On one side of this binding site, a loop of the target holds out an arginine, a long, positively charged side chain beside mostly small and nonpolar neighbors. The target is 6-carboxy-5,6,7,8-tetrahydropterin synthase from Pseudomonadota, and the binder is an antibody Fv. Every structure and every binding effect described here is a computer prediction, not a laboratory finding.

Target sequence: MQFTVHQRFFFDAAHTLQREVEAAGSRRIHGHTYHAEISVAGPRDPETGMVIDLGHLRTRCAALREQLDHHLLDEVPGLGPATLENLCVFIATALADLRPAPSRVRVWREGVGDGCVLDL

Starting binder, heavy then light chain: VH: QVQLQQSGAELVKPGASVKLSCTPSGFNLLNLWIQWVKQRPEQGLEWIGRIYANNGDIKYDPKFQGKATITADTSSNTAYLQLSSLTSEDTAVYYCASQGLQIANAGVLHYWGQGTTVTVSS VL: DIEMTQSPSSLGVSVGEKVTMSCKSSQNLYYSNDGKNYLAWYQQKPGQSPKLLIYWASTRASGVPDRFTGTGSGTDFTLTISSVKAEDLAVYYCQQDYPHVLTFGAGTKLELK

Predicted starting complex, target first:
């Protein structure tokens, strides 16, 4: 019997990432609300009844949120260009010590209507 | 391609301290889980500890508590291993290693430094 | 807390022979939660740094020849070299990585006759 559990968080951040299809505005500071979802797939542990301890995952996500929330993403160390793809990689790398390992990281912006999924 | 450049060989006296360095090239230290591994002459591999410099996550094997101190300096893109109160038991090759591009598993050591030989003379 | 036991401690073989070596964990490394065995194999040739061969018990790292095969699950794991070459003279280490501590086995030394 297989389950997928997840933990979500959101953060408000800004960036100056340039895009070919946008006018000069994209070279300025833009603020967005980003949503992240970390998924872990598997059966329940027979001893604990859990796929993963969601309380622990929540604590790890809170630490990630502190690195991202209310920041200019261009200045977040180790992120690189402030793309949805790089946010997924940043989050996944920070959680690479988790056991069981995350099966998926998703980042999206409701107000823009775009998103990225990283399958692990 | 990640390369982990380690500092040169050390010849030190008992009771002293030594600080070894590990500098990734072609990769930002903040994207790496850096593991430290000890290998005594003609013996196996022992895990010392690790650091993820981006969030300050540091862990040690209990056997190395008080012996080893793992740090990082992001401005120089370098991780460090300091060994204190050196004895002959500390004579070994010390490796740094990393998951490199493997983002799903920090404990799988895809890339290894060349090792630093520490010799504690009696 | 986790002990990794490798056997034999050394093994003499001829070029072209099939070799198997064993790694046993004191704890279950198969996590049905994600279907992974958290075990890796490393090769260390004389005078060199260790090199990753196998991770997740059976996945070959990039560039590793297909004569190297990892098998096993749970507590019992095997590394097989289907046809030994002279360049395979090395010590082979298994390693677990759960959850915050890495533990290596003592190694199996492969010697060519």
């Amino acid at each position: 019997m297989q389950f997928t559990v997840h933990q979500r968080f959101f953060f408000d951040a800004a960036h100056t990432l340039q895009r070919e299809v946008e006018a000069a505005g994209s070279r300025r500071i833009h603020g967005h609300t980003y949503h992240a979802e970390i998924s872990v797939a598997g059966p329940r542990d027979p001893e604990t009844g859990m796929v993963i301890d969601l309380g622990h995952l929540r604590t790890r996500c809170a630490a990630l949120r502190e690195q991202l929330d209310h920041h200019l993403l261009d200045e977040v160390p180790g992120l690189g260009p402030a793309t949805l793809e790089n946010l997924c990689v940043f989050i996944a790398t920070a959680l690479a010590d988790l056991r069981p390992a995350p099966s998926r990281v998703r980042v999206w912006r409701e107000g823009v209507g775009d998103g990225c999924v990283l399958d692990l | 391609q990640v390369q982990l450049q380690q500092s040169g060989a050390e010849l030190v006296k008992p009771g002293a301290s030594v600080k070894l360095s590990c500098t990734p090239s072609g990769f930002n230290l903040l994207n790496l889980w850096i593991q430290w591994v000890k290998q005594r002459p003609e013996q196996g591999l022992e895990w010392i500890g690790r650091i993820y410099a981006n969030n300050g996550d540091i862990k040690y094997d209990p056997k190395f508590q008080g012996k080893a101190t793992i740090t990082a300096d992001t401005s120089s893109n370098t991780a460090y291993l300091q060994l204190s109160s050196l004895t002959s038991e500390d004579t070994a090759v010390y490796y740094c290693a990393s998951q490199g591009l493997q983002i799903a598993n920090a404990g799988v050591l895809h890339y290894w430094g060349q090792g630093t030989t520490v010799t504690v003379s009696s | 807390d986790i002990e990794m036991t490798q056997s034999p401690s050394s093994l003499g073989v001829s070029v072209g022979e099939k070799v198997t070596m064993s790694c046993k964990s004191s704890q279950n490394l198969y996590y049905s939660n994600d279907g992974k065995n958290y075990l890796a194999w490393y090769q260390q040739k004389p005078g060199q740094s260790p090199k990753l061969l196998i991770y997740w018990a059976s996945t070959r790292a990039s560039g590793v020849p297909d004569r190297f095969t990892g098998t096993g699950s749970g507590t019992d794991f095997t590394l097989t070299i289907s046809s030994v070459k002279a360049e395979d003279l090395a010590v082979y280490y298994c390693q677990q990585d759960y959850p915050h501590v890495l533990t290596f086995g003592a190694g199996t030394k492969l010697e060519l006759k």

That arginine is Arg99. Binder residues carry the prefix H: or L: and are numbered straight along each chain; residues without a prefix belong to the target. In the starting model, L:Asp97 forms a salt bridge with Arg99, H:Asn54 hydrogen-bonds around Gln67 and Pro77, and H:Tyr52 lies against Thr93 and Ala94. Each design below changes the parent, meaning the best binder so far.

Problem: In CDR-H2, H:Asn55 makes only slight contact with Gln67. What does the replacement H:asparagine 55 to isoleucine do?

Solution: It is predicted to be harmful, so the parent stays. The new side chain has no reliably modelled position. One possible reason is that a nonpolar side chain suits the neighborhood of polar Gln67 less well.

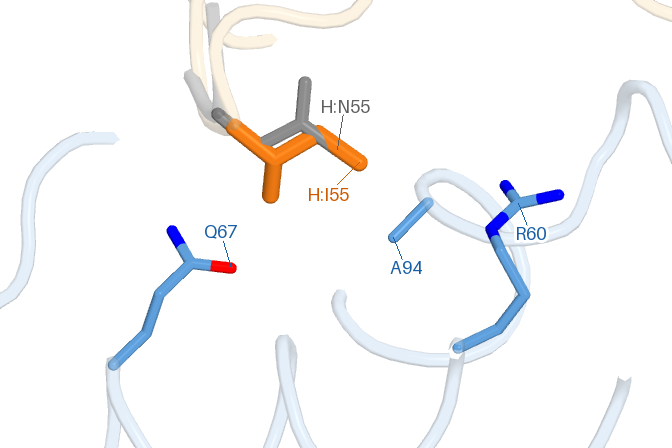
Close-up of H:asparagine 55 to isoleucine near Arg60, Gln67 and Ala94, with the old side chain gray, the new one orange and the target blue. Dashes in these pictures mark polar contacts in a single prediction; some don't hold up in repeat predictions, and the text doesn't count them.

Problem: L:Asp97, in CDR-L3, pairs with Arg99. What follows from L:aspartate 97 to serine?

Solution: This design is predicted to diminish binding, and the parent is kept. Serine is uncharged and cannot replace the salt bridge, which probably accounts for the loss, although its own placement is uncertain.

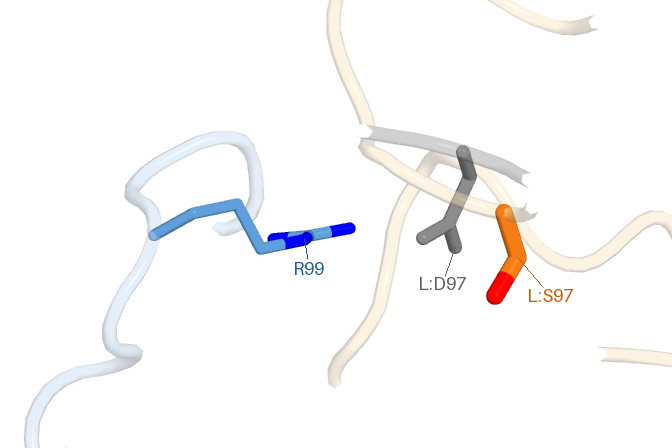
L:aspartate 97 to serine beside Arg99, with the variant laid onto the earlier design's pose.

Problem: Two replacements come together: H:asparagine 28 to histidine in CDR-H1, and H:asparagine 54 to valine in CDR-H2. How does the pair fare?

Solution: The pair is predicted to be harmful and is not carried forward. H:Asn28 only grazes Gly78, but H:Asn54 hydrogen-bonds to Gln67 and to the backbone of Pro77, and also touches Phe90. Valine's side chain cannot hydrogen-bond, a likely part of the problem, but this design cannot divide the blame.

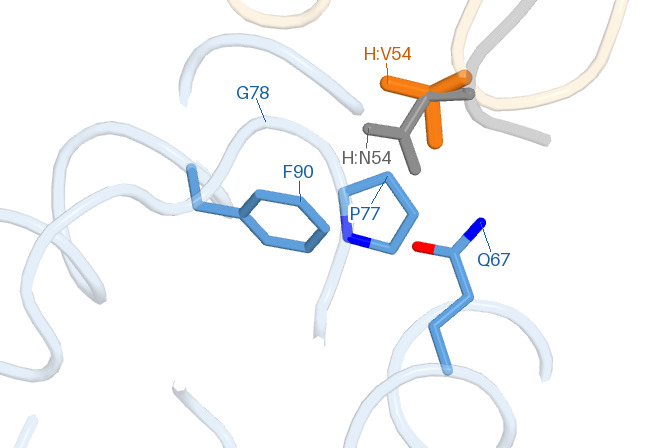
Close-up of H:asparagine 54 to valine, with Gln67, Pro77, Gly78 and Phe90.

Problem: What if H:tryptophan 33 to tyrosine, in CDR-H1, is joined by H:alanine 106 to glutamine, in CDR-H3?

Solution: Together they are predicted to be very harmful, and the parent remains. H:Trp33 hydrogen-bonds to the backbone of Thr93 and rests on Asp97; H:Ala106 meets Ala96 and Asp97. The smaller ring and the longer polar chain may both fit poorly, but neither is tested alone here.

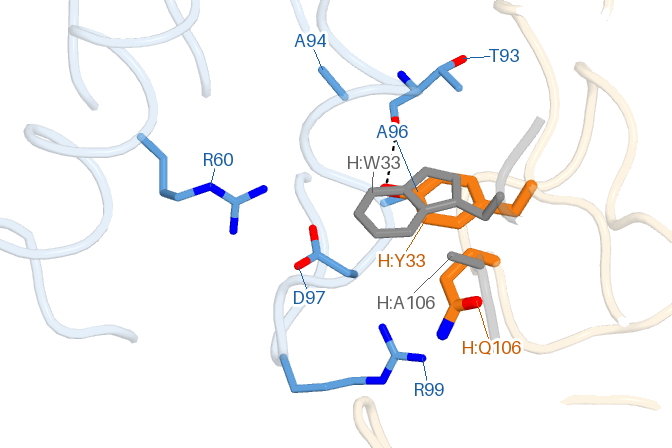
Close-up of H:tryptophan 33 to tyrosine and H:alanine 106 to glutamine, near Arg60, Thr93, Ala94, Ala96, Asp97 and Arg99.

Problem: L:Asp34, in CDR-L1, sits against Pro100. What is the effect of L:aspartate 34 to alanine?

Solution: It is predicted to boost binding, and this design becomes the parent. The contact with Pro100 gives way to a faint one with Ala41, while L:His100 gains a hydrogen bond to the backbone of Asp97. Perhaps removing a charge that had no partner on the target helps.

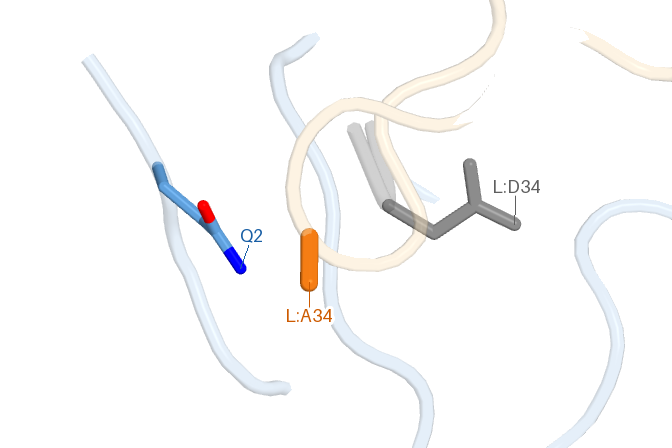
Close-up of L:aspartate 34 to alanine with Gln2, the old binder laid onto the new pose.

Problem: In the new parent, H:Asn54 still hydrogen-bonds to Gln67 and the backbone of Pro77. What does H:asparagine 54 to leucine do on its own?

Solution: It is predicted to be severely harmful, and the parent is unchanged. Leucine is similar in size but cannot form those hydrogen bonds, a plausible cause of the drop. Its exact position is unclear.

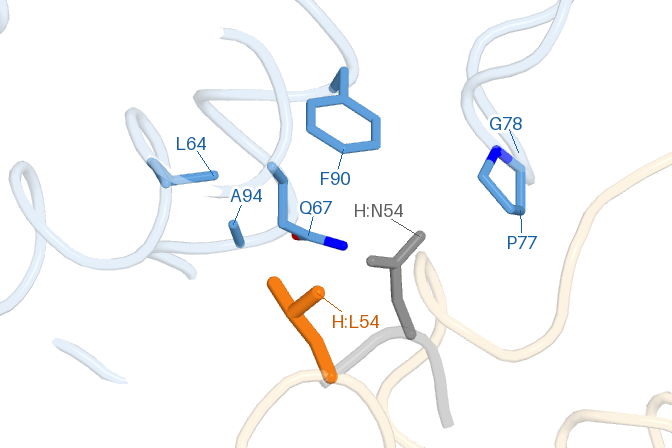
Close-up of H:asparagine 54 to leucine, with Leu64, Gln67, Pro77, Gly78, Phe90 and Ala94.

Problem: Would a large aromatic side chain suit CDR-H3 in the replacement H:alanine 106 to tyrosine?

Solution: Predicted binding is diminished, so alanine stays. Tyrosine reaches Ala96, Asp97 and Arg99, more of the target than alanine does, yet the backbone hydrogen bond with Ala96 disappears, as does the one from L:His100 to Asp97. Its bulk may cost more than its added contacts return.

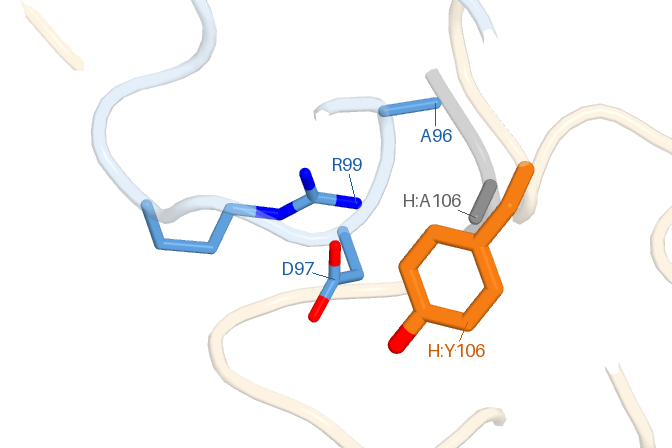
Close-up of H:alanine 106 to tyrosine, with Ala96, Asp97 and Arg99.

Problem: H:Leu30, in CDR-H1, rests on Pro77 and Gly78. How does H:leucine 30 to tryptophan compare?

Solution: This replacement is predicted to be harmful and is dropped. Tryptophan keeps Pro77 but loses Gly78, and the L:His100 hydrogen bond is lost as well. The larger ring system seems to fit this spot less well than leucine.

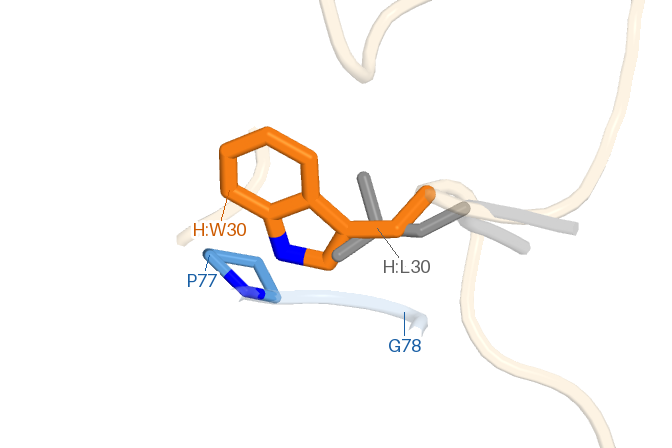
Close-up of H:leucine 30 to tryptophan, with Pro77 and Gly78.

Problem: What happens when H:tyrosine 52 to glutamate, in CDR-H2, is combined with L:aspartate 97 to glutamate, in CDR-L3?

Solution: The design is predicted to diminish binding greatly, and the parent holds. H:Tyr52 lies on Thr93 and Ala94, which offer no charge for a glutamate to pair with; that may matter most, since the light-chain change keeps its negative charge. The two effects are not separated, however.

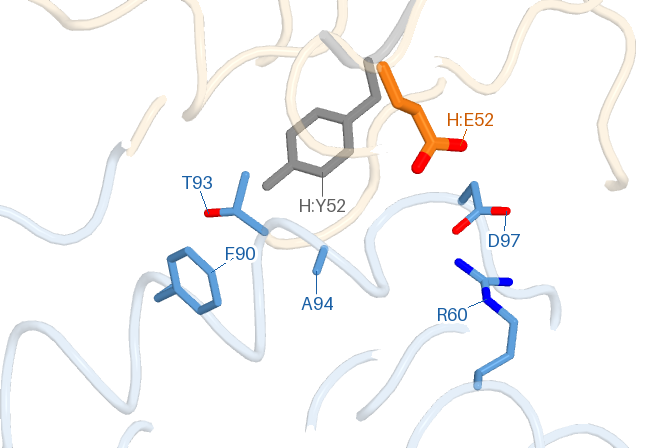
H:tyrosine 52 to glutamate near Arg60, Phe90, Thr93, Ala94 and Asp97, with the variant laid onto the earlier design's pose.

Problem: L:aspartate 97 to serine returns, now in a parent carrying L:Ala34. Is the answer the same?

Solution: This time it is predicted to be harmless, though it brings no gain and is not adopted. Serine only brushes Arg99, and H:Asn105 and H:Ala106 lose contacts with Arg99 and Ala96. In exchange, H:Leu101 meets Ala92 and Leu120, and H:Ala104 meets Ala96. These new nonpolar contacts may offset the lost salt bridge.

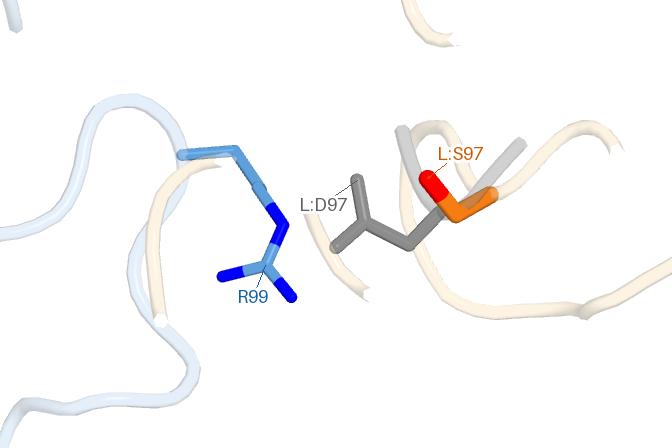
Close-up of L:aspartate 97 to serine, with Arg99.

Problem: What do H:tyrosine 52 to threonine, in CDR-H2, and H:glycine 107 to tyrosine, in CDR-H3, do together?

Solution: They are predicted to be strongly harmful, and neither is kept. Threonine lacks the ring that covers Thr93 and Ala94, while tyrosine adds bulk where glycine just touches Arg99. Either could be responsible, and neither side chain is placed reliably.

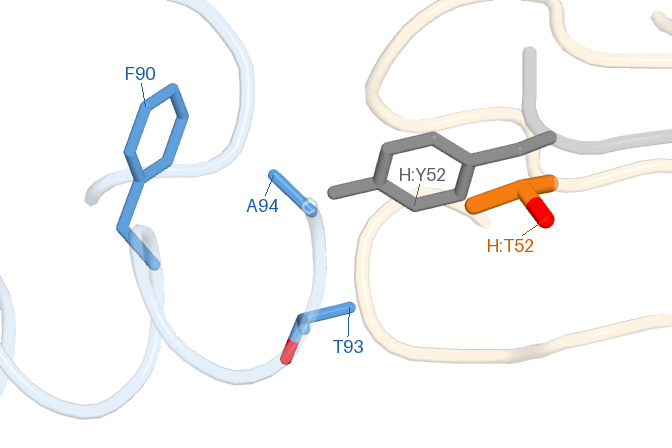
Close-up of H:tyrosine 52 to threonine, with Phe90, Thr93 and Ala94.

Problem: H:Ala104, in CDR-H3, touches Leu120. What does H:alanine 104 to tyrosine change?

Solution: It is predicted to be helpful and becomes part of the parent. The tyrosine lies against Val89, Ala92, Leu118 and Leu120, although the L:His100 hydrogen bond to Asp97 is lost. A larger side chain probably covers this nonpolar patch better.

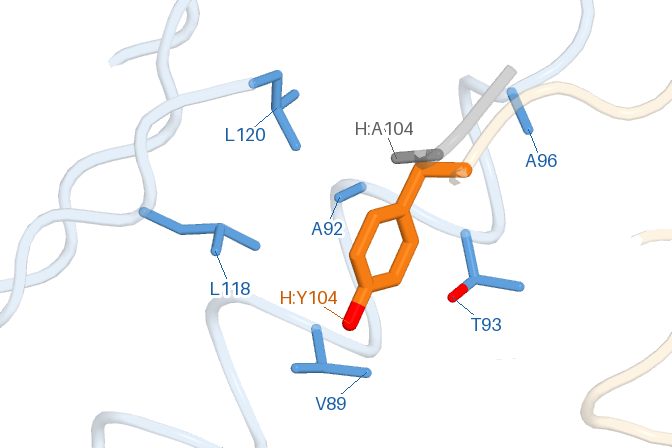
Close-up of H:alanine 104 to tyrosine, with Val89, Ala92, Thr93, Ala96, Leu118 and Leu120.

Problem: Does H:asparagine 54 to isoleucine behave differently now that H:Tyr104 is present?

Solution: It is predicted to be very harmful, and asparagine remains. The hydrogen bonds at stake are again those to Gln67 and the backbone of Pro77, which isoleucine's side chain cannot make. No dependable position is modelled for it.

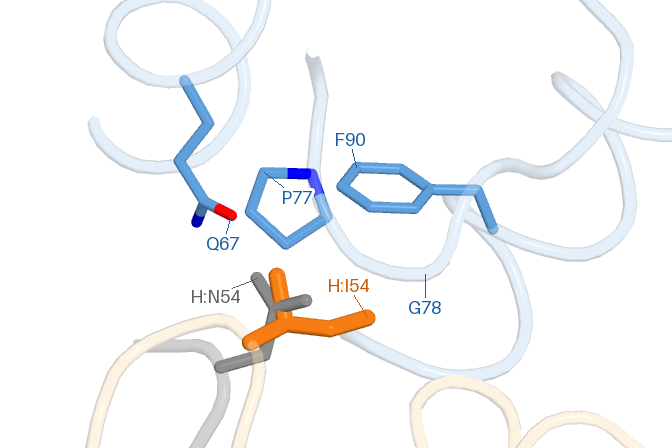
Close-up of H:asparagine 54 to isoleucine, with Gln67, Pro77, Gly78 and Phe90.

Problem: H:tyrosine 104 to phenylalanine removes only a hydroxyl group. Does that matter?

Solution: The replacement is predicted to be harmless, so the parent keeps its tyrosine. Both side chains touch Val89, Ala92, Leu118 and Leu120, which suggests that the ring does most of the work in this parent.

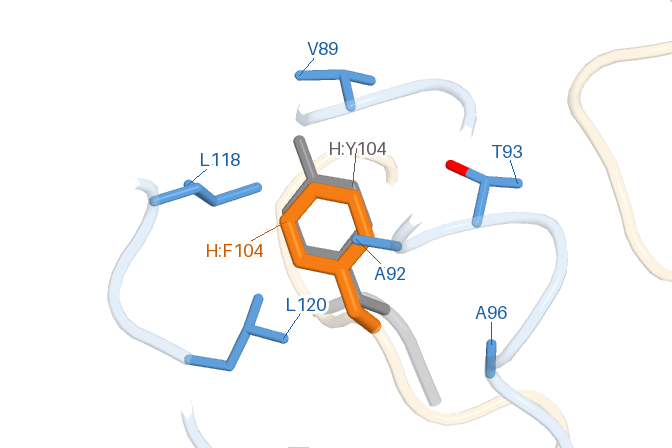
Close-up of H:tyrosine 104 to phenylalanine, with Val89, Ala92, Thr93, Ala96, Leu118 and Leu120.

Problem: CDR-H3 takes two replacements, H:glutamine 99 to phenylalanine and H:alanine 106 to isoleucine. What is their joint effect?

Solution: They are predicted to boost binding, and both enter the parent. H:Phe99 now rests on Ala96, and H:Ile106 on Ala96 and Asp97. H:Tyr104 gains a hydrogen bond to the backbone of Ala92 but leaves Val89 and Leu118; the H:Arg50 salt bridge with Asp97 and the backbone bond at Ala96 also go. Added nonpolar cover over Ala96 may outweigh these losses, but the shares of the two replacements are unknown.

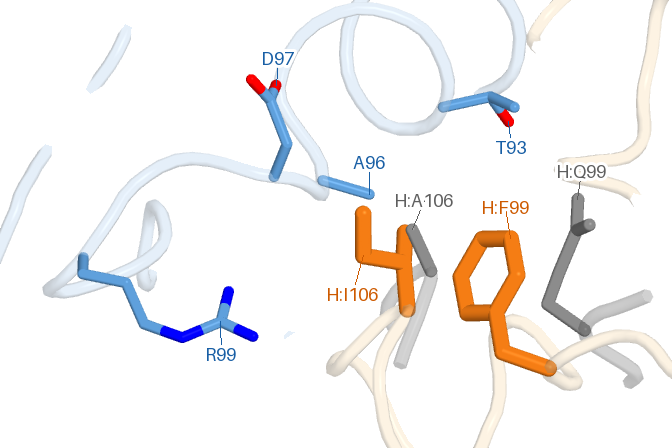
Close-up of H:alanine 106 to isoleucine and H:glutamine 99 to phenylalanine, with Thr93, Ala96, Asp97 and Arg99.

Problem: Can a slightly smaller side chain serve as well, in H:isoleucine 106 to valine?

Solution: It is predicted to be harmful, and isoleucine stays. Both side chains touch Ala96 and Asp97, so the listed contacts do not explain the difference; valine may simply fill the space less fully.

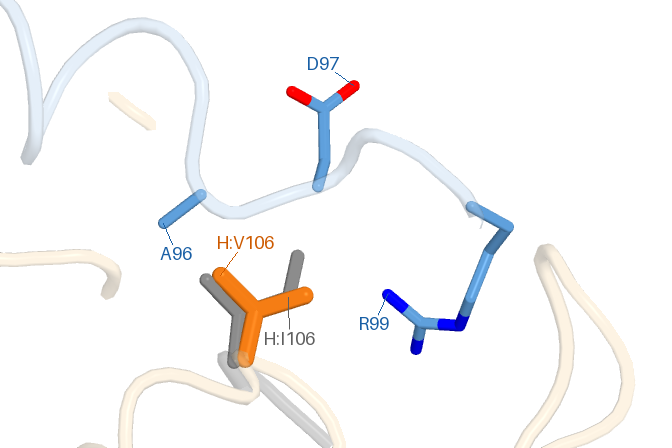
Close-up of H:isoleucine 106 to valine, with Ala96, Asp97 and Arg99.

The best design overall is therefore the parent carrying L:Ala34, H:Tyr104, H:Phe99 and H:Ile106. It is predicted to bind far better than the start, with a confidently modelled interface.

Final binder, heavy then light chain: VH: QVQLQQSGAELVKPGASVKLSCTPSGFNLLNLWIQWVKQRPEQGLEWIGRIYANNGDIKYDPKFQGKATITADTSSNTAYLQLSSLTSEDTAVYYCASFGLQIYNIGVLHYWGQGTTVTVSS VL: DIEMTQSPSSLGVSVGEKVTMSCKSSQNLYYSNAGKNYLAWYQQKPGQSPKLLIYWASTRASGVPDRFTGTGSGTDFTLTISSVKAEDLAVYYCQQDYPHVLTFGAGTKLELK

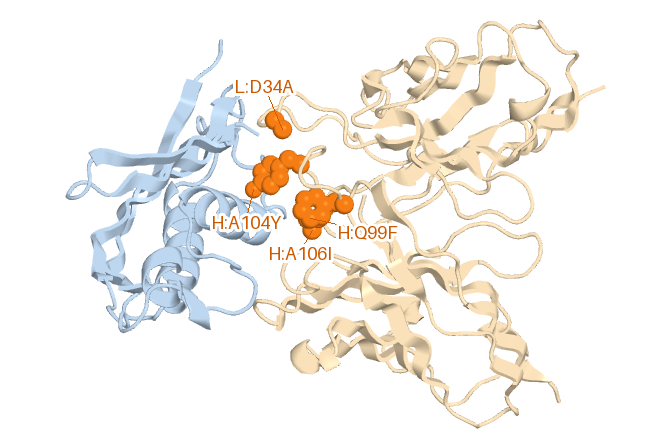
The whole final complex, target pale blue and binder pale orange, with the side chains that differ from the start as orange spheres.

What does this target want from a binder? The predictions favor a polar side chain at H:54, where asparagine hydrogen-bonds to Gln67 and the backbone of Pro77; leucine and isoleucine are each strongly disfavored there, and valine fares poorly in a pair. They favor an aromatic ring at H:104 against Ala92 and Leu120. Phenylalanine matches tyrosine there, but that comparison predates the hydrogen bond to Ala92.

Beside Ala96, H:106 appears to want a mid-sized nonpolar side chain: isoleucine is preferred to valine, and tyrosine does worse than alanine in an earlier parent. Phenylalanine at H:99 looks useful but is tested only alongside isoleucine 106. Leucine at H:30 is preferred to tryptophan, and asparagine at H:55 to isoleucine.

Keeping H:Trp33 and H:Tyr52 is the cautious choice, since their replacements do badly, though only in pairs. On the light chain, alanine is favored over aspartate at L:34. An acid at L:97 suits Arg99, but its value depends on the parent: serine is harmful in one and harmless in another. Above all, the predictions advise against giving up the hydrogen bonds at H:54 for greasy bulk, and against assuming that a larger side chain or more contacts means a better fit.